The target is a bacterial ABM domain-containing protein.

Target sequence: MILVLGTVRLAPDNLERARAAMDAVISASRAEDGCIAYSYAQDVLDPTIVHVVEKWRDRETLDAHFRTPHLQEWRATWDDIGITDRKLTIFDIDEGSPI

Starting nanobody, numbered sequentially along the chain: QVQLQESGGGLVQAGGSLRLSCAASRSLDGVIMMNWYRQPPGMQRELVATIYKDGETFYADSVKGRFTISRDRARNTVYLQMNSLKPEDTGVYYCNADLYEESTNELLDYWGQGTQVTVSS

A model of the two together, with the target as the first chain:
């Protein structure tokens, strides 16, 4: 199982402008085969930080995600909405255990 | 790091052709994909074409059949051949690379500075 974790910076005033574009990419990505989780979350202590959390069944489904038109359409919005400092890392993980 | 430099933009009449180049500062073998985006005057940046690591391509509907993306791995260069140009194709064209860095497991993106294309009627 693949975990993608990281952050982007987005001025809090731009979050509402970005909401429709975020809904589009998140909703389409969640519908992809092998997408287990896909979320953007604003940090409660530093509202300029948006956390990115993705989980994928395997590397093949993550690689298929990179080929989607909805991801490329999302990338096209970054300059306009002011997304900067993108820092994402890929991890190989197990399913884990409930606490 | 990867630096991307676009060239080949200019002024051309409608129906004409241009070939854009995007030279990378190092090997393209590690990239997931290379993209061309454009920003028309006063508008949002939009995807034009993609070439993936395996050589598969994607085109926006507005440019299908007129534009061709290609890659020269020996020169670390990606091209956009633009035929049958229309005034609507006017804008700043940006090269973009999406990269997986194996040594750090990081997903990285790089952008060029852009090259102007102007299509007159």
């Amino acid at each position: 199982m693949i975990l993608v974790l990281g952050t982007v910076r987005l001025a809090p005033d731009n979050l509402e402008r970005a909401r429709a574009a975020m809904d589009a990419v998140i909703s389409a990505s969640r519908a992809e085969d092998g997408c287990i989780a896909y979320s953007y979350a604003q940090d409660v202590l530093d509202p300029t930080i948006v956390h990115v959390v993705e989980k994928w069944r395997d590397r093949e489904t993550l690689d298929a995600h990179f080929r989607t038109p909805h991801l490329q359409e999302w990338r096209a919005t970054w300059d306009d909405i002011g997304i900067t400092d993108r820092k994402l890392t890929i991890f190989d993980i197990d399913e884990g255990s409930p606490i | 790091q990867v630096q991307l430099q676009e060239s080949g933009g200019g002024l051309v009449q409608a129906g004409g052709s241009l070939r854009l180049s995007c030279a990378a500062s190092r090997s393209l073998d590690g990239v997931i994909m290379m993209n061309w985006y454009r920003q028309p005057p006063g508008m949002q940046r939009e995807l034009v074409a993609t070439i993936y690591k395996d050589g598969e391509t994607f085109y926006a509907d507005s440019v299908k059949g007129r534009f061709t993306i290609s890659r020269d791995r020996a020169r670390n260069t990606v091209y956009l051949q633009m035929n049958s140009l229309k005034p609507e194709d006017t804008g700043v064209y940006y090269c973009n690379a999406d990269l997986y860095e194996e040594s750090t497991n990081e997903l990285l993106d790089y952008w060029g500075q852009g090259t102007q294309v102007t299509v007159s009627s």

All structures and binding effects here came from computed models of the complex, not from measurement.

The first variant changed the binder's Ile32 to Leu, Tyr100 to Glu and Leu107 to Trp. On the target, Ile32 had touched Phe66, Tyr100 had rested against Arg59 and Ile90, and Leu107 had lain against Phe66, Leu88 and Ile90, with a backbone hydrogen bond to Leu88. The predicted consequence was weaker binding, so the starting design remained the running best. Glu100 formed a salt bridge with the target's Arg59 and Trp107 also reached its Val4 and Arg86, but the binder's Met33 lost the target's Gln72. The bulky indole may have nudged the binder out of place, though it was not tested alone.

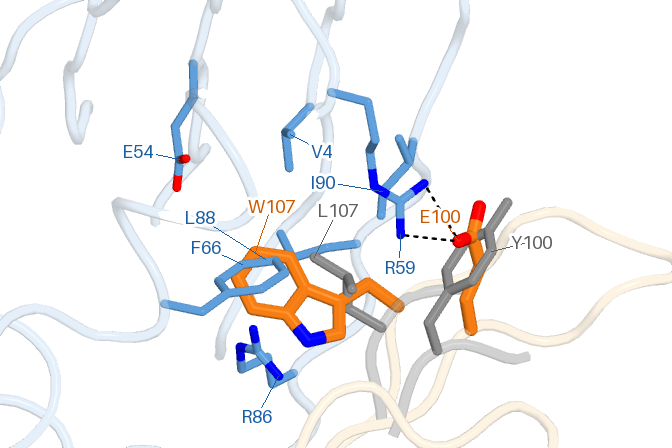
Leu107 to Trp and Tyr100 to Glu near the target's Arg59, Phe66 and Ile90, with old side chains gray, new ones orange and target residues blue. Throughout, dashed lines are the polar contacts of just the one model drawn; the text follows the consensus of the predictions, so the two can differ.

Next came Asp98 to Leu, in CDR3, where the aspartate had formed a salt bridge with the target's Arg75. Predicted binding strengthened, and this became the running best. Leu98 settled against the target's Phe66, while the binder's Asp109 took over the pairing with Arg75. The mutation probably added hydrophobic contact without leaving the arginine's charge unanswered.

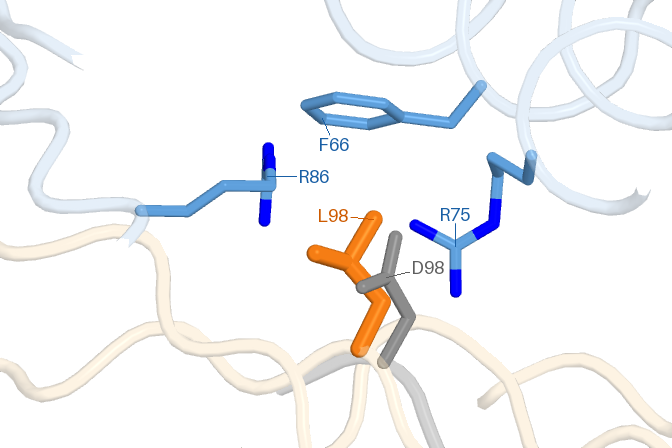
Asp98 to Leu, with the target's Phe66, Arg75 and Arg86.

Asn35 to Lys, Asn105 to Phe and Asp109 to Ile were then combined. Asn35 had grazed the target's Gln72 and Arg75, Asn105 had hydrogen-bonded to its Ile90 backbone to backbone, and Asp109 had paired with its Arg75 and Arg86 while touching Trp78. Binding was predicted to deteriorate sharply, and the variant was dropped. No reliable complex emerged. Adding a lysine and removing an aspartate beside the target's arginines plausibly made the electrostatics unfavorable.

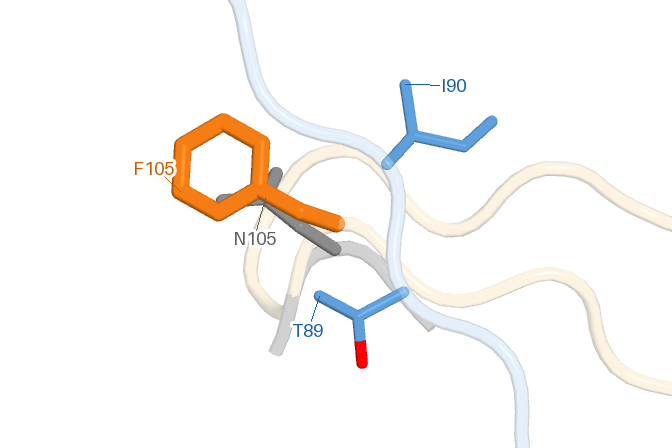
Asn105 to Phe, with the target's Thr89 and Ile90.

Another variant carried Tyr52 to His, Tyr100 to Leu and Asp109 to Tyr. The original tyrosines had leaned on the target's Arg67 and Ile90, respectively, and the aspartate had bridged its Arg75 and Arg86. The model returned badly impaired binding, and the mutations were discarded. His52 and Leu100 kept their partners, but Tyr109 offered only packing and a hydrogen bond to the target's Arg75, which lost its bond to the binder's Asn96. The missing charge was the likeliest culprit.

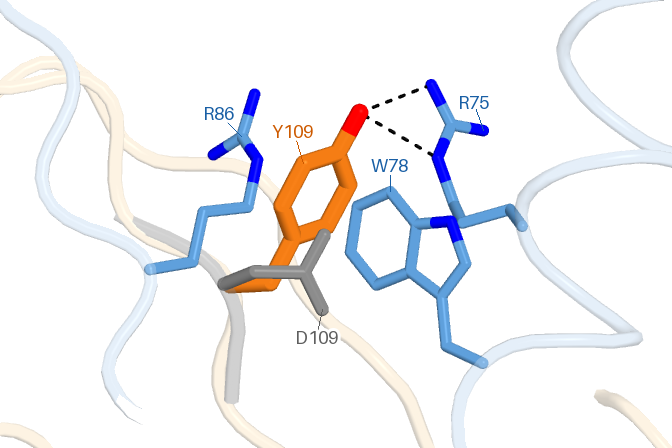
Asp109 to Tyr, with the target's Arg75, Trp78 and Arg86.

Tyr52 to Arg, Glu56 to Asn and Leu107 to Met followed. In CDR2, Tyr52 had touched the target's Arg67 and Glu56 had formed a salt bridge with it; Leu107 had contacted the target's Phe66, Ile90 and Leu88 backbone. This was probably a far weaker binder than the running best, and it was set aside. It could not be placed convincingly, perhaps because CDR2 now presented a positive charge to Arg67 and had lost an acid.

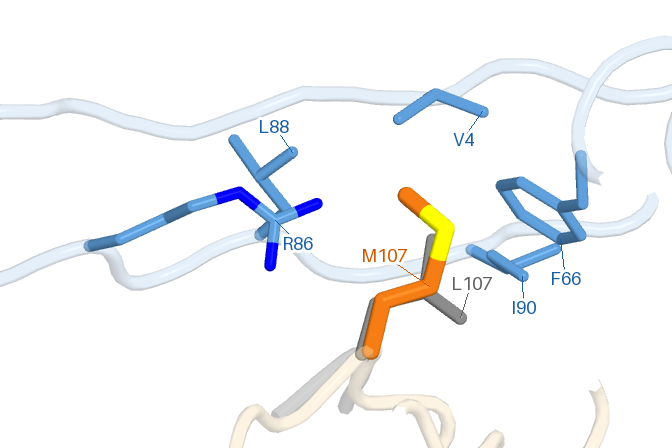
Leu107 to Met, with the target's Phe66, Leu88 and Ile90.

The next mutations were Val31 to Leu, Glu56 to Asp and Asn105 to Gly. Val31 had no consistent partner, Glu56 had paired with the target's Arg67, and Asn105 had bonded through its backbone to the target's Ile90. In silico, affinity improved over the running best, and all three were carried forward. The contacts were unchanged, so they did not explain the gain, and no single mutation could be credited.

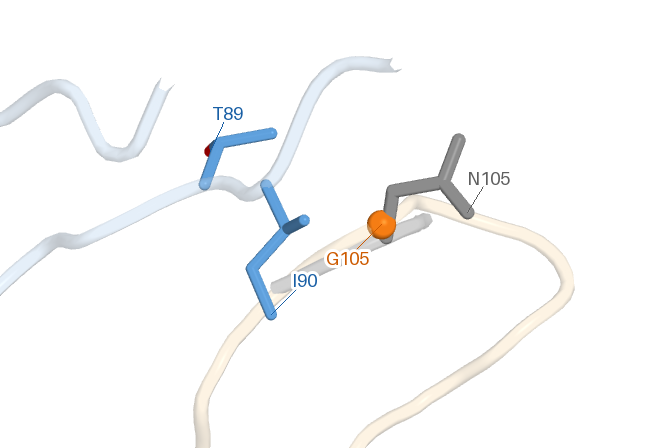
Asn105 to Gly, with the target's Thr89 and Ile90.

Gly105 to Lys put a long side chain on that same backbone link to the target's Ile90. Modelled binding showed essentially no difference, and glycine stayed. The hydrogen bond survived, suggesting that the main chain did the work here.

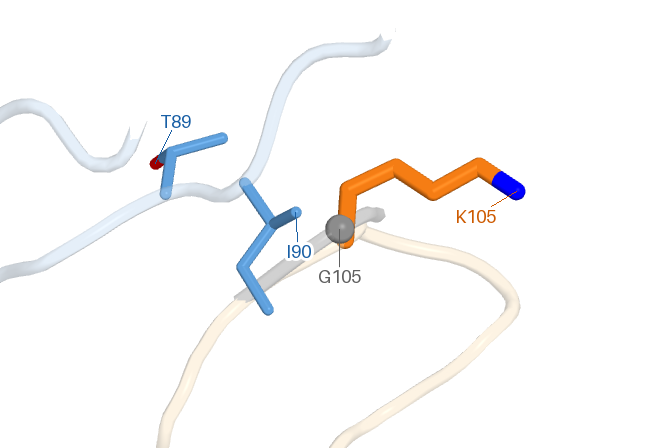
Gly105 to Lys, with the target's Thr89 and Ile90.

Ile32 to Thr, Tyr52 to Asn and Asn96 to Ser altered residues that had, respectively, touched the target's Phe66, leaned on its Arg67 and hydrogen-bonded to its Arg75. Predicted binding weakened greatly, leaving the running best in place. The model found no dependable arrangement; smaller polar side chains may have removed too much contact at once.

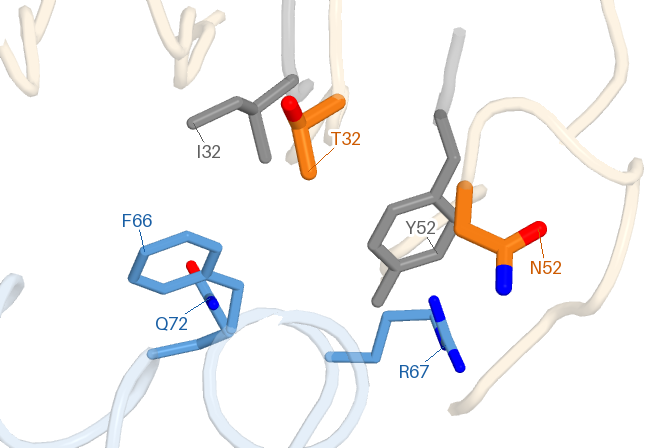
Tyr52 to Asn and Ile32 to Thr, with the target's Phe66, Arg67 and Gln72.

Met33 to Phe changed a CDR1 residue that had lain against the target's Gln72 and Arg75. Computed binding improved, giving a new running best. Phe33 kept those partners and added the target's Phe66, while the binder's Asn35 and Tyr37 gained hydrogen bonds to the target's Gln72. The rigid ring probably filled this space better and steadied its polar neighbors.

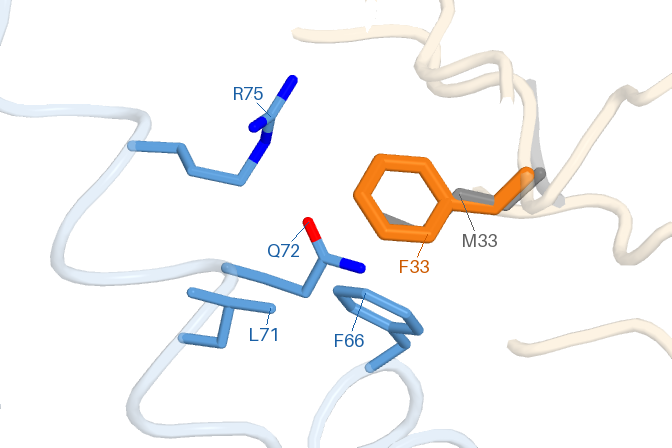
Met33 to Phe, with the target's Phe66, Leu71, Gln72 and Arg75.

Phe33 to Gly then removed the ring from among the target's Phe66, Gln72 and Arg75. The prediction was for severely impaired binding, so phenylalanine was retained. Glycine made no lasting contact, and the binder's Asn35 lost its bond to the target's Gln72, consistent with a need for hydrophobic bulk here.

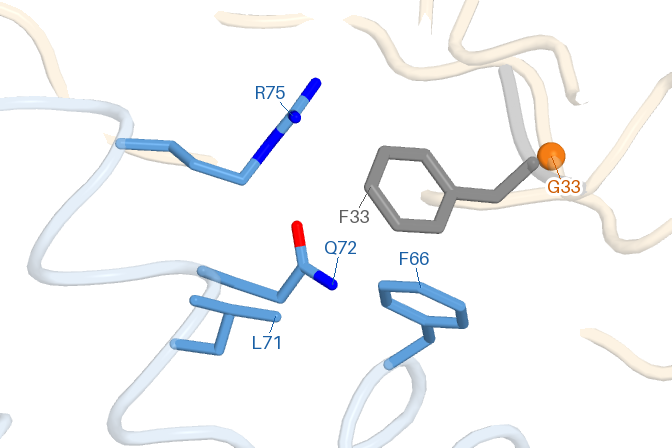
Phe33 to Gly, with the target's Phe66, Leu71, Gln72 and Arg75.

Gly105 to Tyr, Leu107 to Ser and Asp109 to Leu all fell in CDR3. Gly105 and Leu107 had run along the target's Leu88 and Ile90, the leucine also touching its Phe66, and Asp109 had engaged its Arg75, Trp78 and Arg86. The result was expected to bind far more weakly and was not kept. No credible complex formed, presumably because hydrophobic packing and charge pairing were removed together.

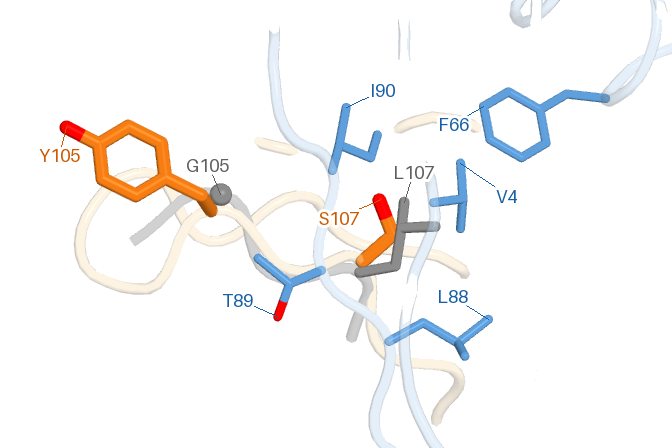
Leu107 to Ser and Gly105 to Tyr, overlaid on the earlier design's pose, with the target's Phe66, Leu88 and Ile90.

Tyr52 to Phe took the hydroxyl off the ring that rested on the target's Arg67. Calculated affinity was on par with the running best, and tyrosine stayed. Phe52 made the same contact, so the hydroxyl appeared dispensable.

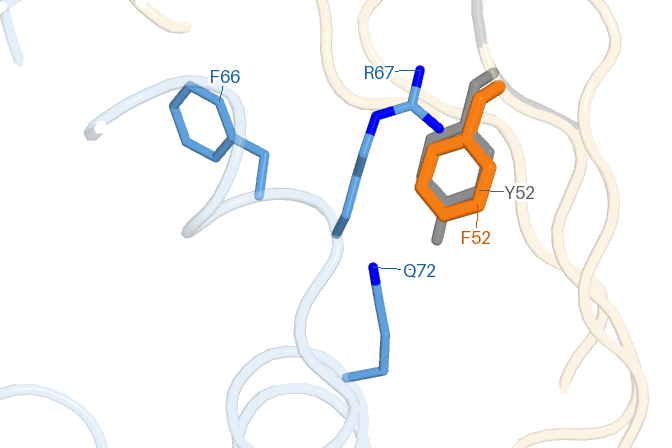
Tyr52 to Phe, with the target's Phe66, Arg67 and Gln72.

Leu107 to Pro replaced a residue that had contacted the target's Phe66, Leu88 and Ile90 and bonded to the Leu88 backbone. The modelled effect was a large loss of binding, and leucine was kept. Pro107 touched only the target's Ile90, and the backbone bonds from binder positions 105 and 107 disappeared. Proline lacks an amide hydrogen and constrains the chain, so it probably broke the pairing with the target's strand. New polar contacts elsewhere did not compensate.

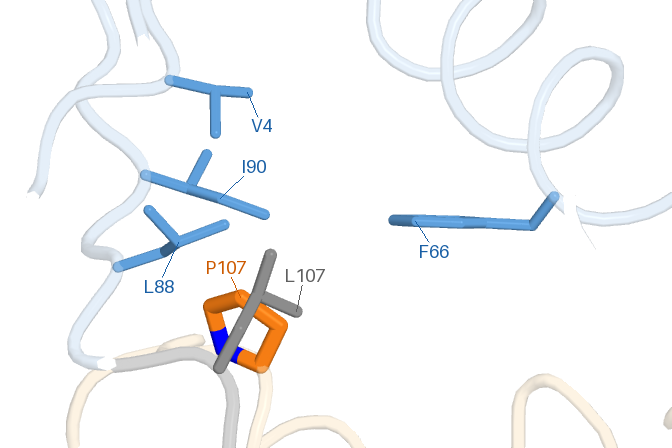
Leu107 to Pro, with the target's Val4, Phe66, Leu88 and Ile90.

Asp109 to Ile was next tried alone, at the position that bridged the target's Arg75 and Arg86 beside its Trp78. Predicted binding deteriorated steeply, and the mutation was rejected. Ile109 still touched Trp78 and Arg86, but the salt bridges were gone, as was the bond from the binder's Asn96 to Arg75. Packing apparently could not replace the charge.

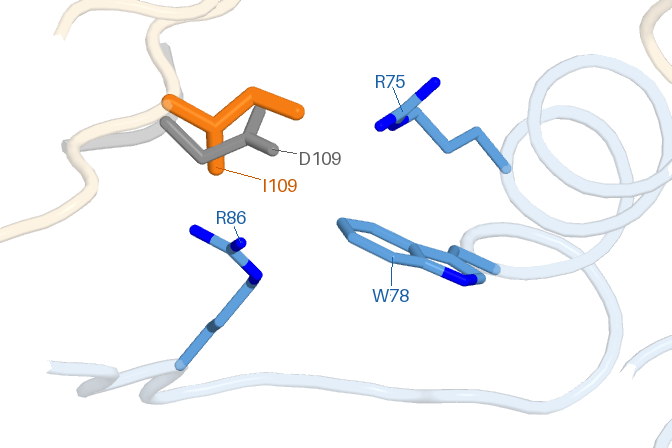
Asp109 to Ile, with the target's Arg75, Trp78 and Arg86.

Asp109 to Met put a more flexible side chain into the same arginine-flanked site. The model gave greatly impaired binding, so aspartate remained. Met109 lay against the target's Arg75 and Trp78, while the binder's Phe33 lost the target's Phe66 and Gln72, suggesting that the disturbance spread beyond the missing salt bridges.

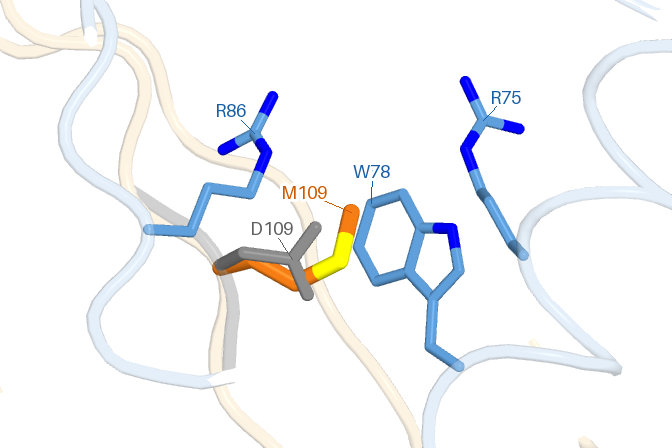
Asp109 to Met, with the target's Arg75, Trp78 and Arg86.

Thr104 to Leu, Gly105 to Leu and Glu106 to Val came together. Thr104 had brushed the target's Thr89, Glu106 its Leu88 and Thr89, and Gly105 had supplied the backbone bond to its Ile90. This was probably a weaker binder than the running best, and it was passed over. The contacts hardly changed and gave no clear explanation, though the added hydrophobic side chains found nothing new to pack against.

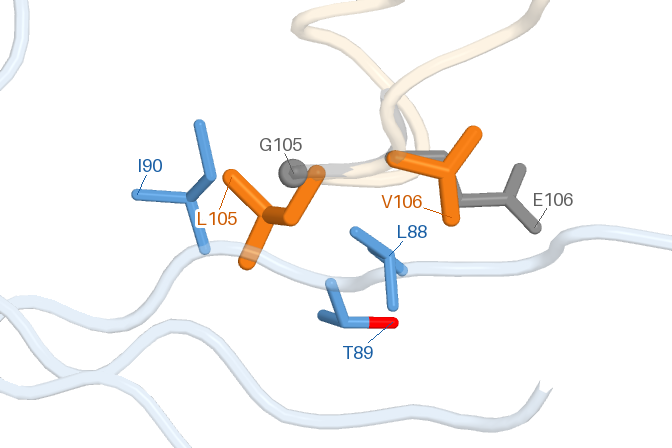
Gly105 to Leu and Glu106 to Val, with the target's Leu88, Thr89 and Ile90.

Ile32 to Met, Glu106 to Thr and Asp109 to Glu changed residues that had, respectively, touched the target's Phe66, skimmed its Leu88 and Thr89, and paired with its Arg75 and Arg86. In silico, affinity fell far below the running best, which stood. Those contacts all persisted, salt bridges included, and so did not account for the loss. Glutamate's extra length may have fitted poorly, but either companion mutation could have been responsible.

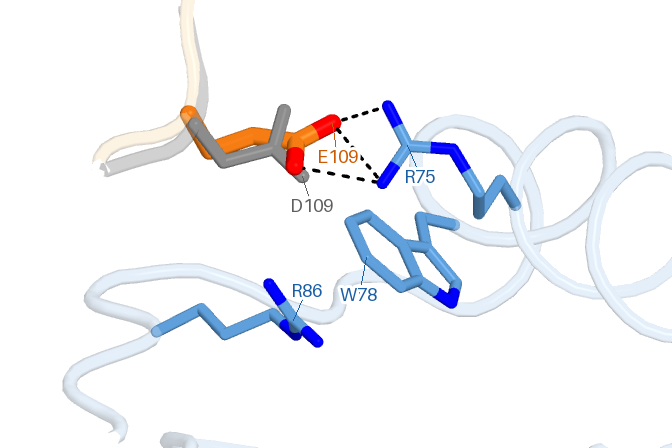
Asp109 to Glu, with the target's Arg75, Trp78 and Arg86.

The best design overall carried Val31 to Leu, Met33 to Phe, Glu56 to Asp, Asp98 to Leu and Asn105 to Gly. It had a confidently modelled interface and was predicted to bind far better than the starting nanobody.

Final sequence: QVQLQESGGGLVQAGGSLRLSCAASRSLDGLIFMNWYRQPPGMQRELVATIYKDGDTFYADSVKGRFTISRDRARNTVYLQMNSLKPEDTGVYYCNALLYEESTGELLDYWGQGTQVTVSS

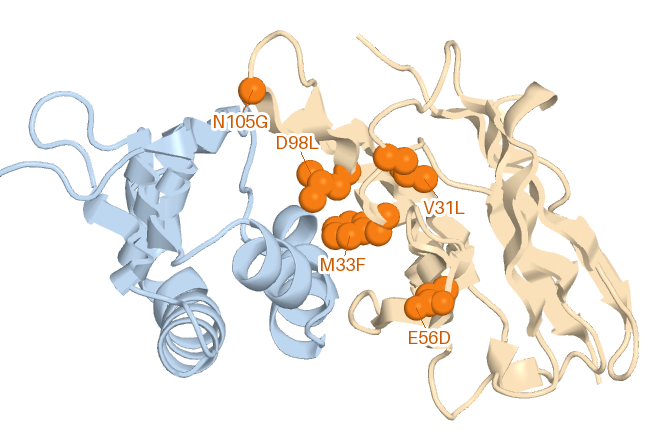
The whole final complex, with the target pale blue, the binder pale orange and the side chains that differ from the start as orange spheres.

The predictions favor a binder that surrounds the target's Phe66 with hydrophobic side chains: phenylalanine at 33 and leucine at 98, supported by Ile32 and Leu107. They also favor acids facing the target's arginines, above all Asp109 between Arg75 and Arg86, with Asp54 and Asp56 beside Arg67, where either tyrosine or phenylalanine served at binder position 52. The binder's Asn35 and Tyr37 supplied hydrogen bonds to the target's Gln72, and its Asn96 to Arg75, while its Arg45 paired with the target's Asp79. Binder positions 105 and 107 should keep their backbone pairing with the target's Ile90 and Leu88, with glycine or lysine acceptable at 105. The clearest things to avoid are glycine at 33, proline at 107 and an uncharged residue at 109. Less certainly, since they were tested only in combination, the models disfavor positive charge facing the arginines and extra hydrophobic side chains at 104 to 106.